A minibinder for a MarR family winged helix-turn-helix regulator

The binder covered a mostly helical surface on this MarR family transcriptional regulator from Alphaproteobacteria, a band of nonpolar side chains interrupted by acidic ones. All structures and outcomes here were computed, so they forecast binding and do not measure it.

Target sequence: MLDLETYVPYFLSSINNALTRKASDTYLEEFGVGIVVWRTISMLAAEPNIPANRICDFVSLDKAAVSRALTTLNDRGLVECEQASERDPRRKNWRLTPAGYVLHDKILAIALRREEQLIAGVDAEDLEVFLRVMRRMRLNVEKI

Starting binder, 77 residues: SYEGMTKEEILDAIMKERTVLYADKYARWYLGKDATEEKVEKIKNIVKELLEKYPPEEVFKNVKDITKEIVKEIKKQ

Predicted complex (target, then binder):
């Protein structure tokens, strides 16, 4: 019998699933933005002027989902692209427009308040250890 | 609203506002049980002063460490 109280993947999935449900409800209601679109916006805010495959790698989503998110955002004037190379005009780098940054930061403010609630009662020393452990496990996943 | 502002002015304002959001987060993070709205606002105002003197991107890059040091100074008092 799998002991869920000492099975690390159980905690990762259960907490993430609960957070994703709450985030999707809030972002969709208030901003009309699903979780895939939010993750795409977040990647572009962190690293502007990147190709779609770089976004796919970071958010761990398939190319079709990211492509649809970029199309939706572009239609709303929230992202724009430019030719990544003069030698290959089909390679495009994406970035947020000023409107895209405004939307991102409105959602960011909510996301940071929710993080504050999630970590309530956890002191800074424990958070630093927790993040160090999480970064190590993120590296280990790539080697499985 | 960002009406009447150039693209560059809008992006600059966004980076400053974002930096202040993270200063708020890290102030509460490092103050812990000592957090009060008064202390958080004091820390945010110090970060806002830094944003007037240094490039916003550089302040943002270092905001976690900057806030940690400001909190250390407040706790010595």
């Amino acid at each position: 019998m799998l002991d869920l109280e000492t099975y690390v993947p159980y905690f990762l999935s259960s907490i993430n699933n609960a957070l994703t449900r709450k985030a999707s409800d809030t972002y969709l209601e208030e901003f009309g933005v699903g979780i895939v679109v939010w993750r795409t916006i977040s990647m572009l805010a962190a690293e502007p002027n990147i190709p779609a495959n770089r976004i796919c790698d970071f958010v761990s989503l398939d190319k079709a989902a990211v492509s649809r998110a970029l199309t939706t955002l572009n239609d709303r004037g929230l992202v724009e692209c430019e030719q990544a190379s003069e030698r290959d005009p089909r390679r495009k780098n994406w970035r947020l427009t000023p409107a895209g940054y405004v939307l991102h930061d409105k959602i960011l403010a909510i996301a940071l308040r929710r993080e504050e609630q999630l970590i309530a009662g956890v002191d800074a020393e424990d958070l630093e250890v927790f993040l160090r452990v999480m970064r190590r496990m993120r590296l280990n996943v790539e080697k499985i | 609203s960002y009406e009447g502002m150039t693209k560059e002015e809008i992006l600059d304002a966004i980076m400053k506002e974002r930096t202040v959001l993270y200063a708020d987060k890290y102030a509460r993070w490092y103050l812990g049980k000592d957090a009060t709205e008064e202390k958080v606002e004091k820390i945010k105002n110090i970060v806002k002063e830094l944003l007037e003197k240094y490039p916003p991107e550089e302040v943002f890059k270092n905001v976690k460490d900057i806030t940690k040091e400001i909190v250390k100074e407040i706790k010595k008092q």

The binder's first helix supplied most of the contacts, running from target P98 and Y101, past D105, L108 and L112, to a patch around A124. Each mutant was made from the running best and compared with it.

1. L11Y/L21V was less likely to bind, by the model, than the starting design. Binder L11 had rested on target P98 and Y101, and the tyrosine kept only Y101. The shorter valine at 21 gave up target L108 and A109 and just grazed L112. Either loss of packing could have been responsible.

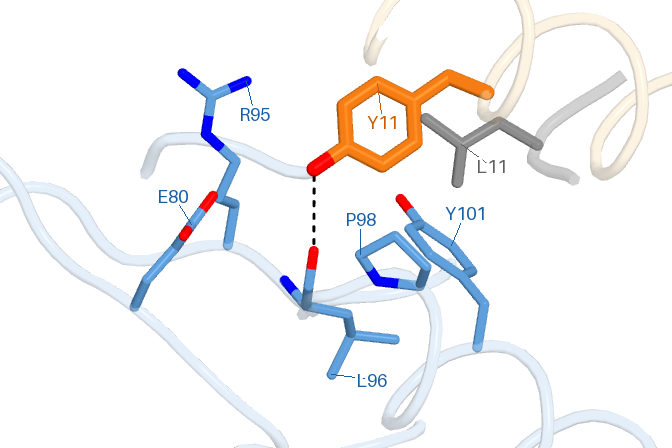
L11Y near target P98 and Y101, with the old side chain gray, the new one orange and target residues blue. Here and below, any dashes link polar atoms that lie close in one sampled model; the discussion ignores those that don't recur across predictions.

2. K53I left the predicted chance of binding about the same. Neither side chain at this position in the binder's second helix made a lasting contact with the target, which probably explains the indifference.

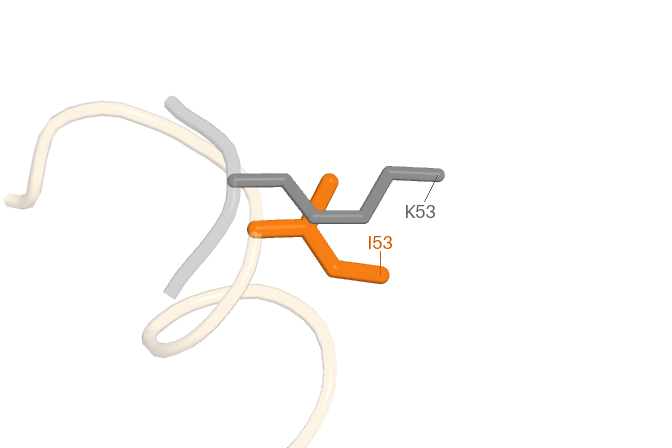
K53I, with no target residue near enough to be drawn.

3. With Y22Q/Y30D, the model judged binding far less likely. Binder Y22 had lain against target L108 and L112, and Y30 against A124. The mutant could not be placed reliably, so its contacts are unknown. Exchanging both rings for smaller polar groups plausibly removed too much nonpolar surface.

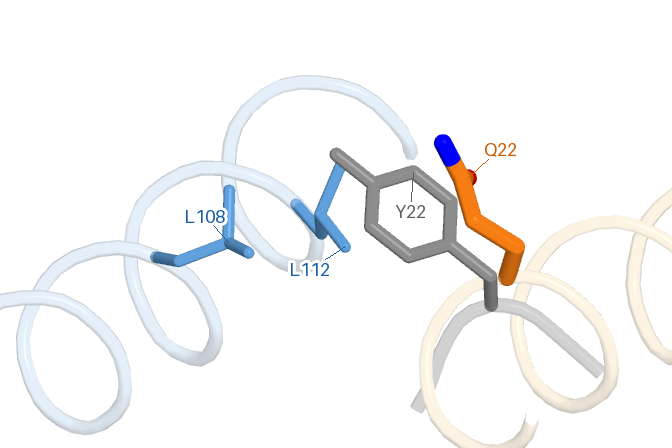
Y22Q beside target L108 and L112.

4. L21N/K64R made no real difference to the prediction. The asparagine left target L108 and only brushed A109 and L112, while the arginine preserved the salt bridge to target E128. Binder I14 picked up target D105, and binder K7 lost its bridge to target E80. Position 21 seemed tolerant, unless the other changes compensated.

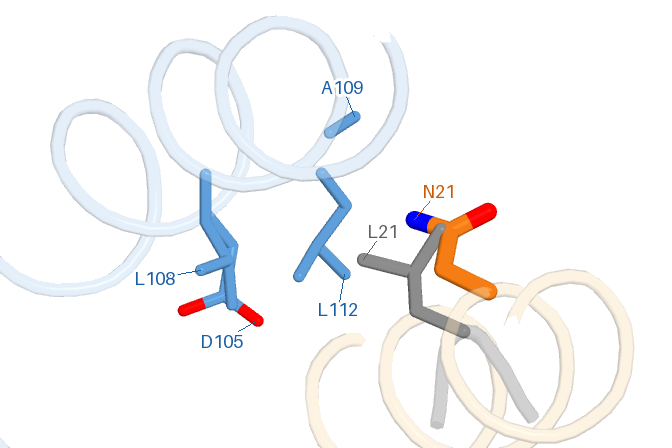
L21N among target D105, L108, A109 and L112.

5. R18I/Y22L lowered the modelled likelihood of binding. Isoleucine at 18 lay against target D105 and L108 but could not replace the arginine's salt bridge to D105, and binder E17 now sat near that like-charged aspartate. Leucine at 22 scarcely reached target L112 and lost L108. Charge pairing and packing may both have suffered.

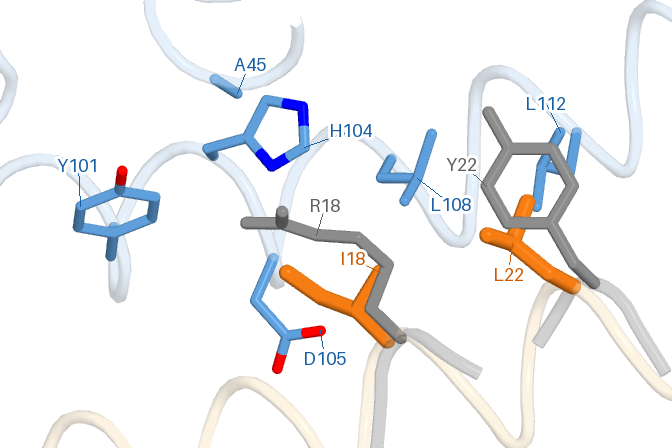
R18I and Y22L with target H104, D105, L108 and L112.

6. I10P/Y30E was far less likely to bind, by the model. The proline lost contact with target P98 and the glutamate with A124, while binder L11 slipped off P98 and K7 lost its salt bridge. Proline tends to disrupt a helix, and glutamate is a poor match for a nonpolar patch near target E128, so both were suspects.

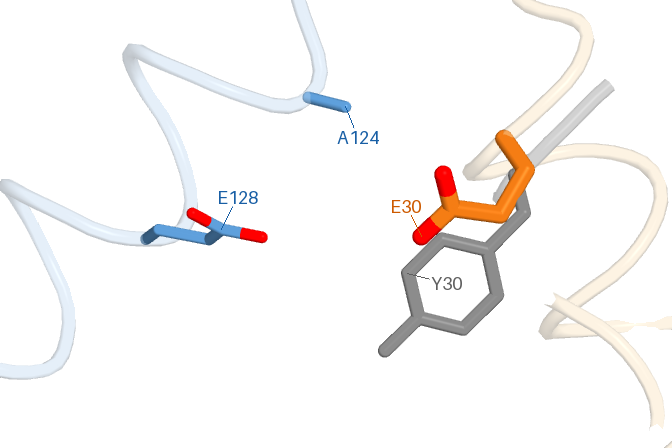
Y30E near target A124 and E128.

7. For R18L/Y30F, the predicted chance of binding fell steeply. Leucine still touched target D105 but had no charge to pair with it, and binder E17 again came close to the aspartate. Phenylalanine did not hold target A124, and binder Y22 lost L112. An aromatic ring at 30 was apparently not enough to keep that contact, at least alongside R18L.

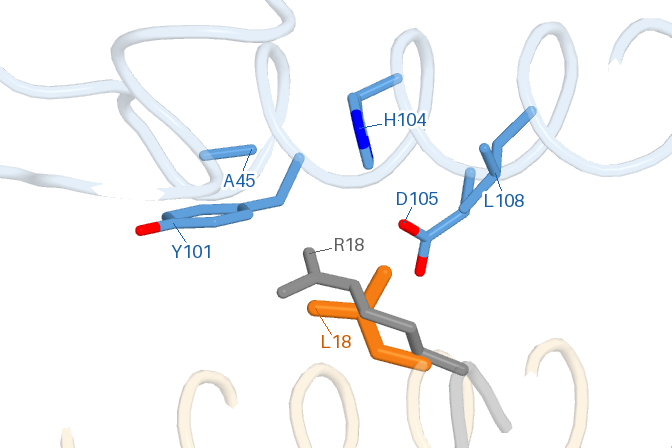
R18L with target Y101, H104, D105 and L108.

8. The model rated L11Y/Y22W less likely to bind. This time Y11 kept target P98 and Y101 and hydrogen-bonded to E80 and the L96 backbone, but W22 held only L108. Binder I14 and L21 gained packing, whereas K7 left target P98, W29 left A124 and K64 lost its bridge to E128. The bulkier rings may have shifted the binder at the expense of its far end.

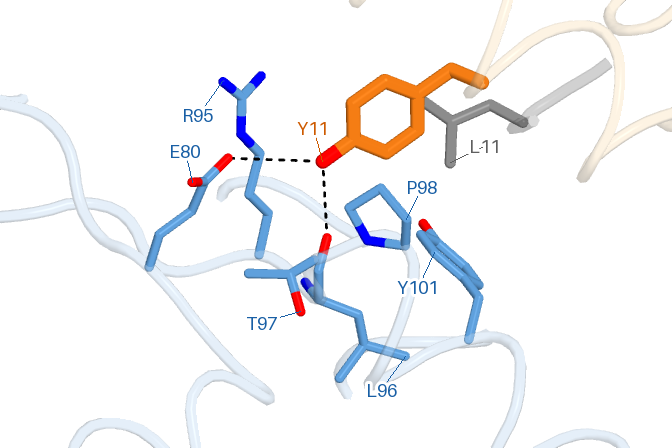
L11Y with target E80, L96, P98 and Y101.

9. L21A/Y22F also came out less likely to bind in the model. Phenylalanine retained both target leucines, L108 and L112, but alanine lost L108 and A109 and hardly met L112. Reduced packing at 21 is a tempting explanation, yet asparagine had been tolerated there with similarly little contact, so the missing tyrosine hydroxyl could also have mattered.

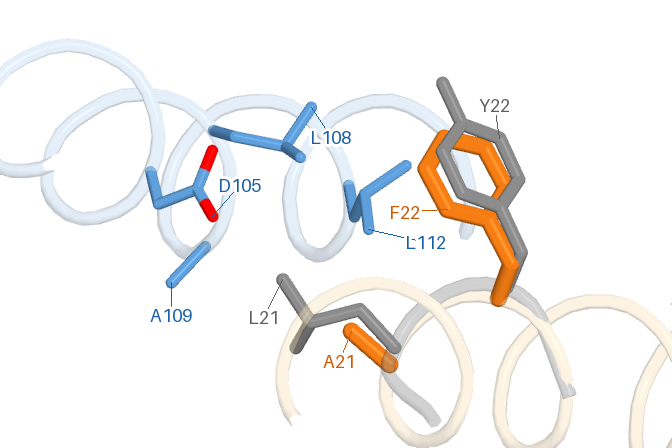
Y22F and L21A facing target L108, A109 and L112.

10. I10Y/L21I reduced the computed likelihood of binding. Y10 reached target Y101 as well as P98, but binder K7 and L11 both lost P98, as though crowded off by the ring. I21 kept target L108 and traded A109 for D105. Binder K25 gained target L112, and E17 approached the like charge of D105.

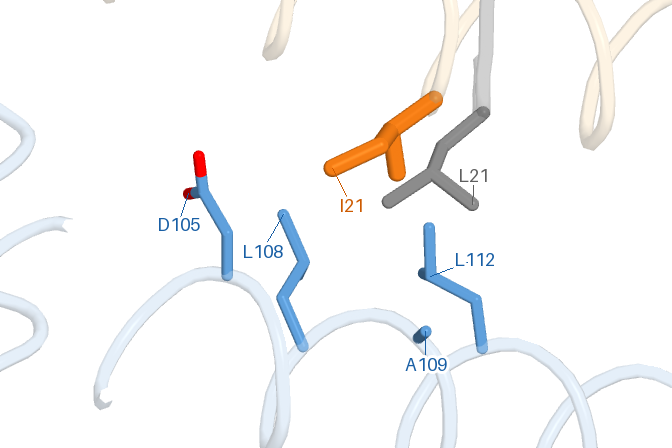
L21I beside target D105, L108, A109 and L112.

11. I14S was far more likely to bind, by the model, and became the running best. The isoleucine had leaned on target Y101, whereas the serine hydrogen-bonded to target D105. Binder R18 gained packing on target H104, and the improvement came despite binder E17 lying near D105. Since this was a lone substitution, the credit was its own, probably because a small hydroxyl side chain gave the carboxylate a partner without crowding it.

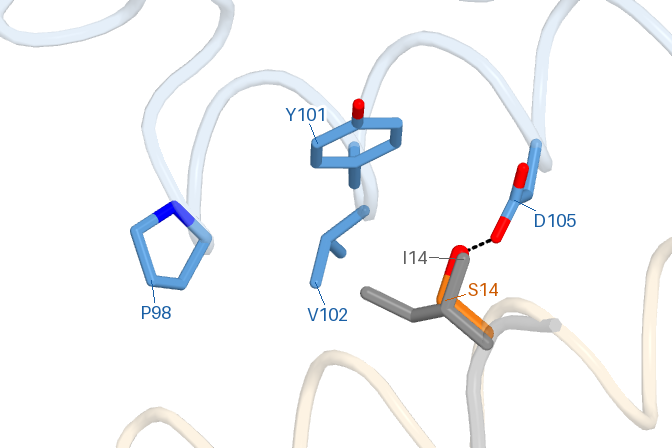
I14S with target P98, Y101, V102 and D105.

12. I10A/W29I raised the predicted chance of binding and was carried forward with S14. Alanine still touched target P98, and isoleucine kept I119, A124 and L127, losing only L131. Binder Y2 now lay on target Y101 and hydrogen-bonded to D105, while binder E17 no longer faced that charge. Binder K7 moved from target P98 to R95, and R18 left Y101. The smaller side chains may have let the helix settle better, though their contributions could not be separated.

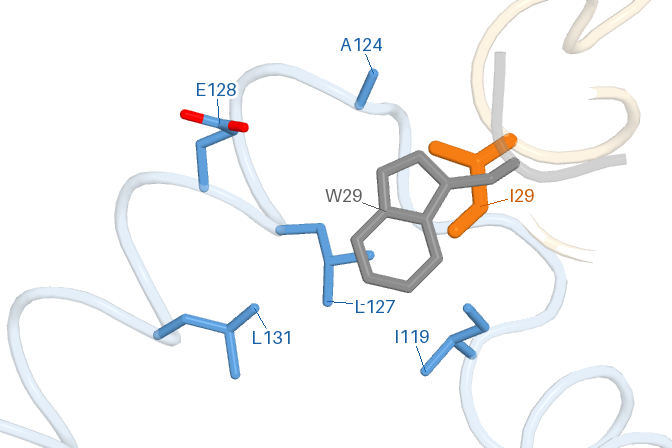
W29I against target I119, A124, L127 and L131.

13. Y2E/S14G made binding far less likely in the model. Glutamate lost the tyrosine's contacts with target Y101, V102 and D105, and glycine only skimmed D105. Binder A10 and K7 also came away from target P98 and R95, respectively. Binder R18 formed a salt bridge to D105 and touched Y101, but this apparently could not make up for losing the hydrogen bonds from both hydroxyls.

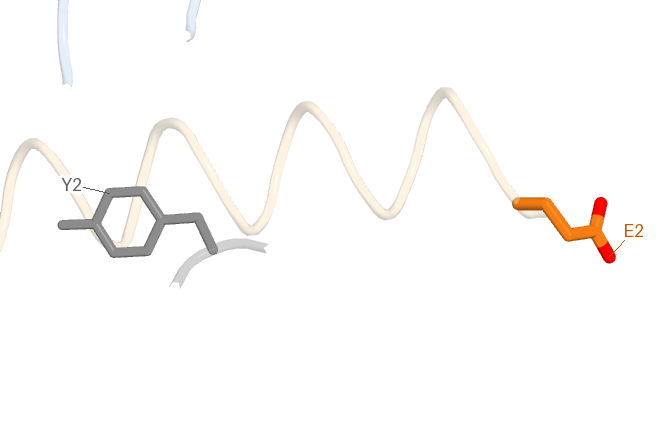
Y2E, with the old binder laid onto the new pose and no target residue near enough to be drawn.

14. With K7R, the modelled likelihood of binding was essentially unchanged. Arginine added a salt bridge to target E80 but, like lysine, lay against the positively charged target R95. The extra bridge brought no evident benefit, and K7 stayed.

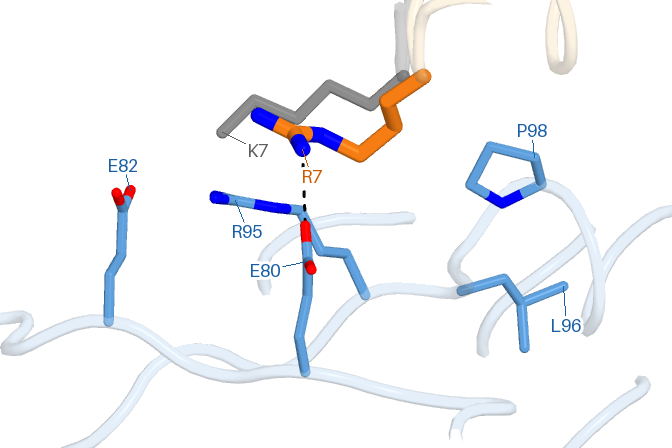
K7R near target E80, E82 and R95.

15. K7H/E17F was more likely to bind, by the model, and took over as the running best. Histidine nestled against target P48, R95 and Y101 and hydrogen-bonded to Y101. Phenylalanine touched target D105 as the glutamate had, and binder L21 gained target L112. Each substitution removed a charge from beside a like one, since histidine is mostly neutral, so either or both may have helped.

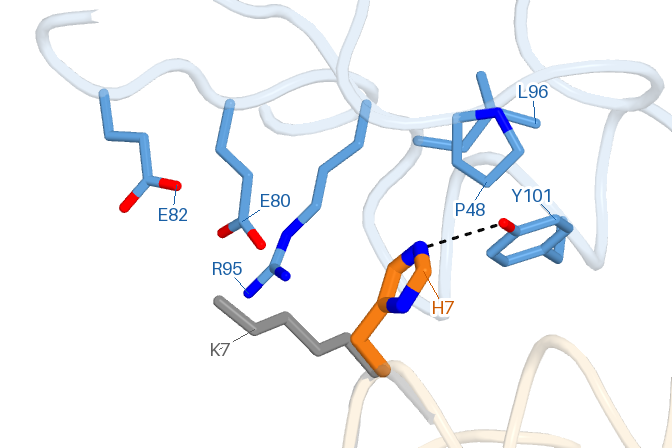
K7H with target P48, R95 and Y101.

16. S14I/F17E left the design far less likely to bind, by the model, and S14 and F17 were retained. Isoleucine touched target Y101 but could not hydrogen-bond to D105, and glutamate made no stable contact. Binder Y2 lost Y101 and its own bond to D105, while H7 shifted from target P48 to P98. This agreed with the earlier benefit of serine, although the change at 17 may have contributed.

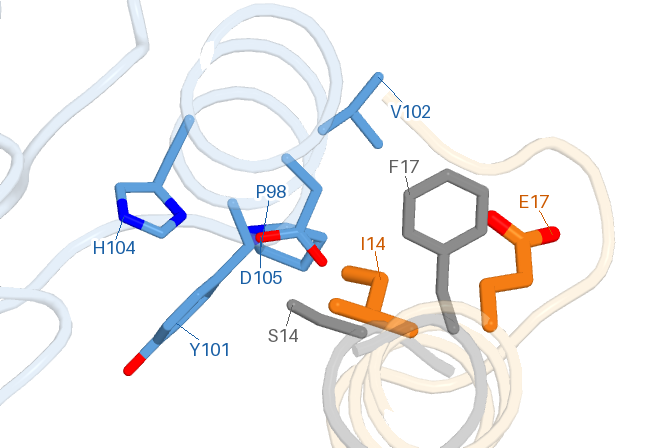
S14I and F17E near target Y101, V102 and D105.

The best design overall was mutant 15, carrying K7H/I10A/I14S/E17F/W29I. By the model it was far more likely to bind than the start, and its interface was predicted with confidence.

Final binder: SYEGMTHEEALDASMKFRTVLYADKYARIYLGKDATEEKVEKIKNIVKELLEKYPPEEVFKNVKDITKEIVKEIKKQ

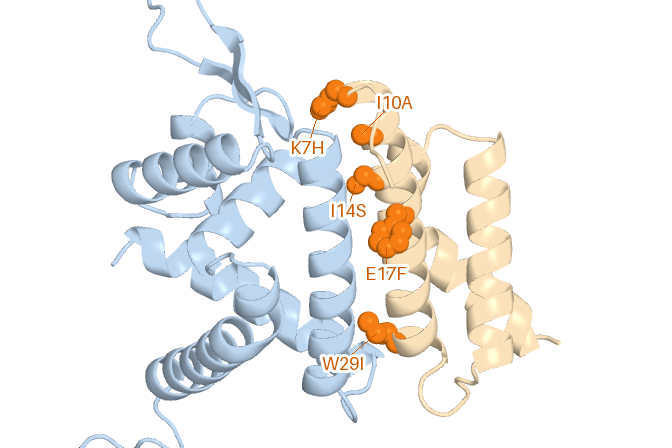
The final complex, with the target pale blue, the binder pale orange and the side chains that differ from the start as orange spheres.

The predictions favor a binder that offers neutral hydrogen-bond donors to target D105 and packs around target Y101. Serine at binder position 14 has the clearest support, joined by tyrosine at 2. Around them, the favored combination is histidine at 7, alanine at 10, leucine at 11 and an uncharged phenylalanine at 17. Binder R18 is worth keeping, though it finally met target A45, H104 and L108 instead of bridging to D105.

Farther along, the predictions favor nonpolar cover: binder L21 and Y22 over target L108, A109 and L112, I29 on I119, A124 and L127, and Y30 on A124. Binder K25 and K64 supply positive partners for target E115 and E128. Every mutant that replaced Y22 or Y30 fared worse, although each carried a second substitution. On similarly paired evidence, the things to avoid are proline at 10, tyrosine at 10 or 11, nonpolar replacements at 18, and acids at 2, 17 or 30.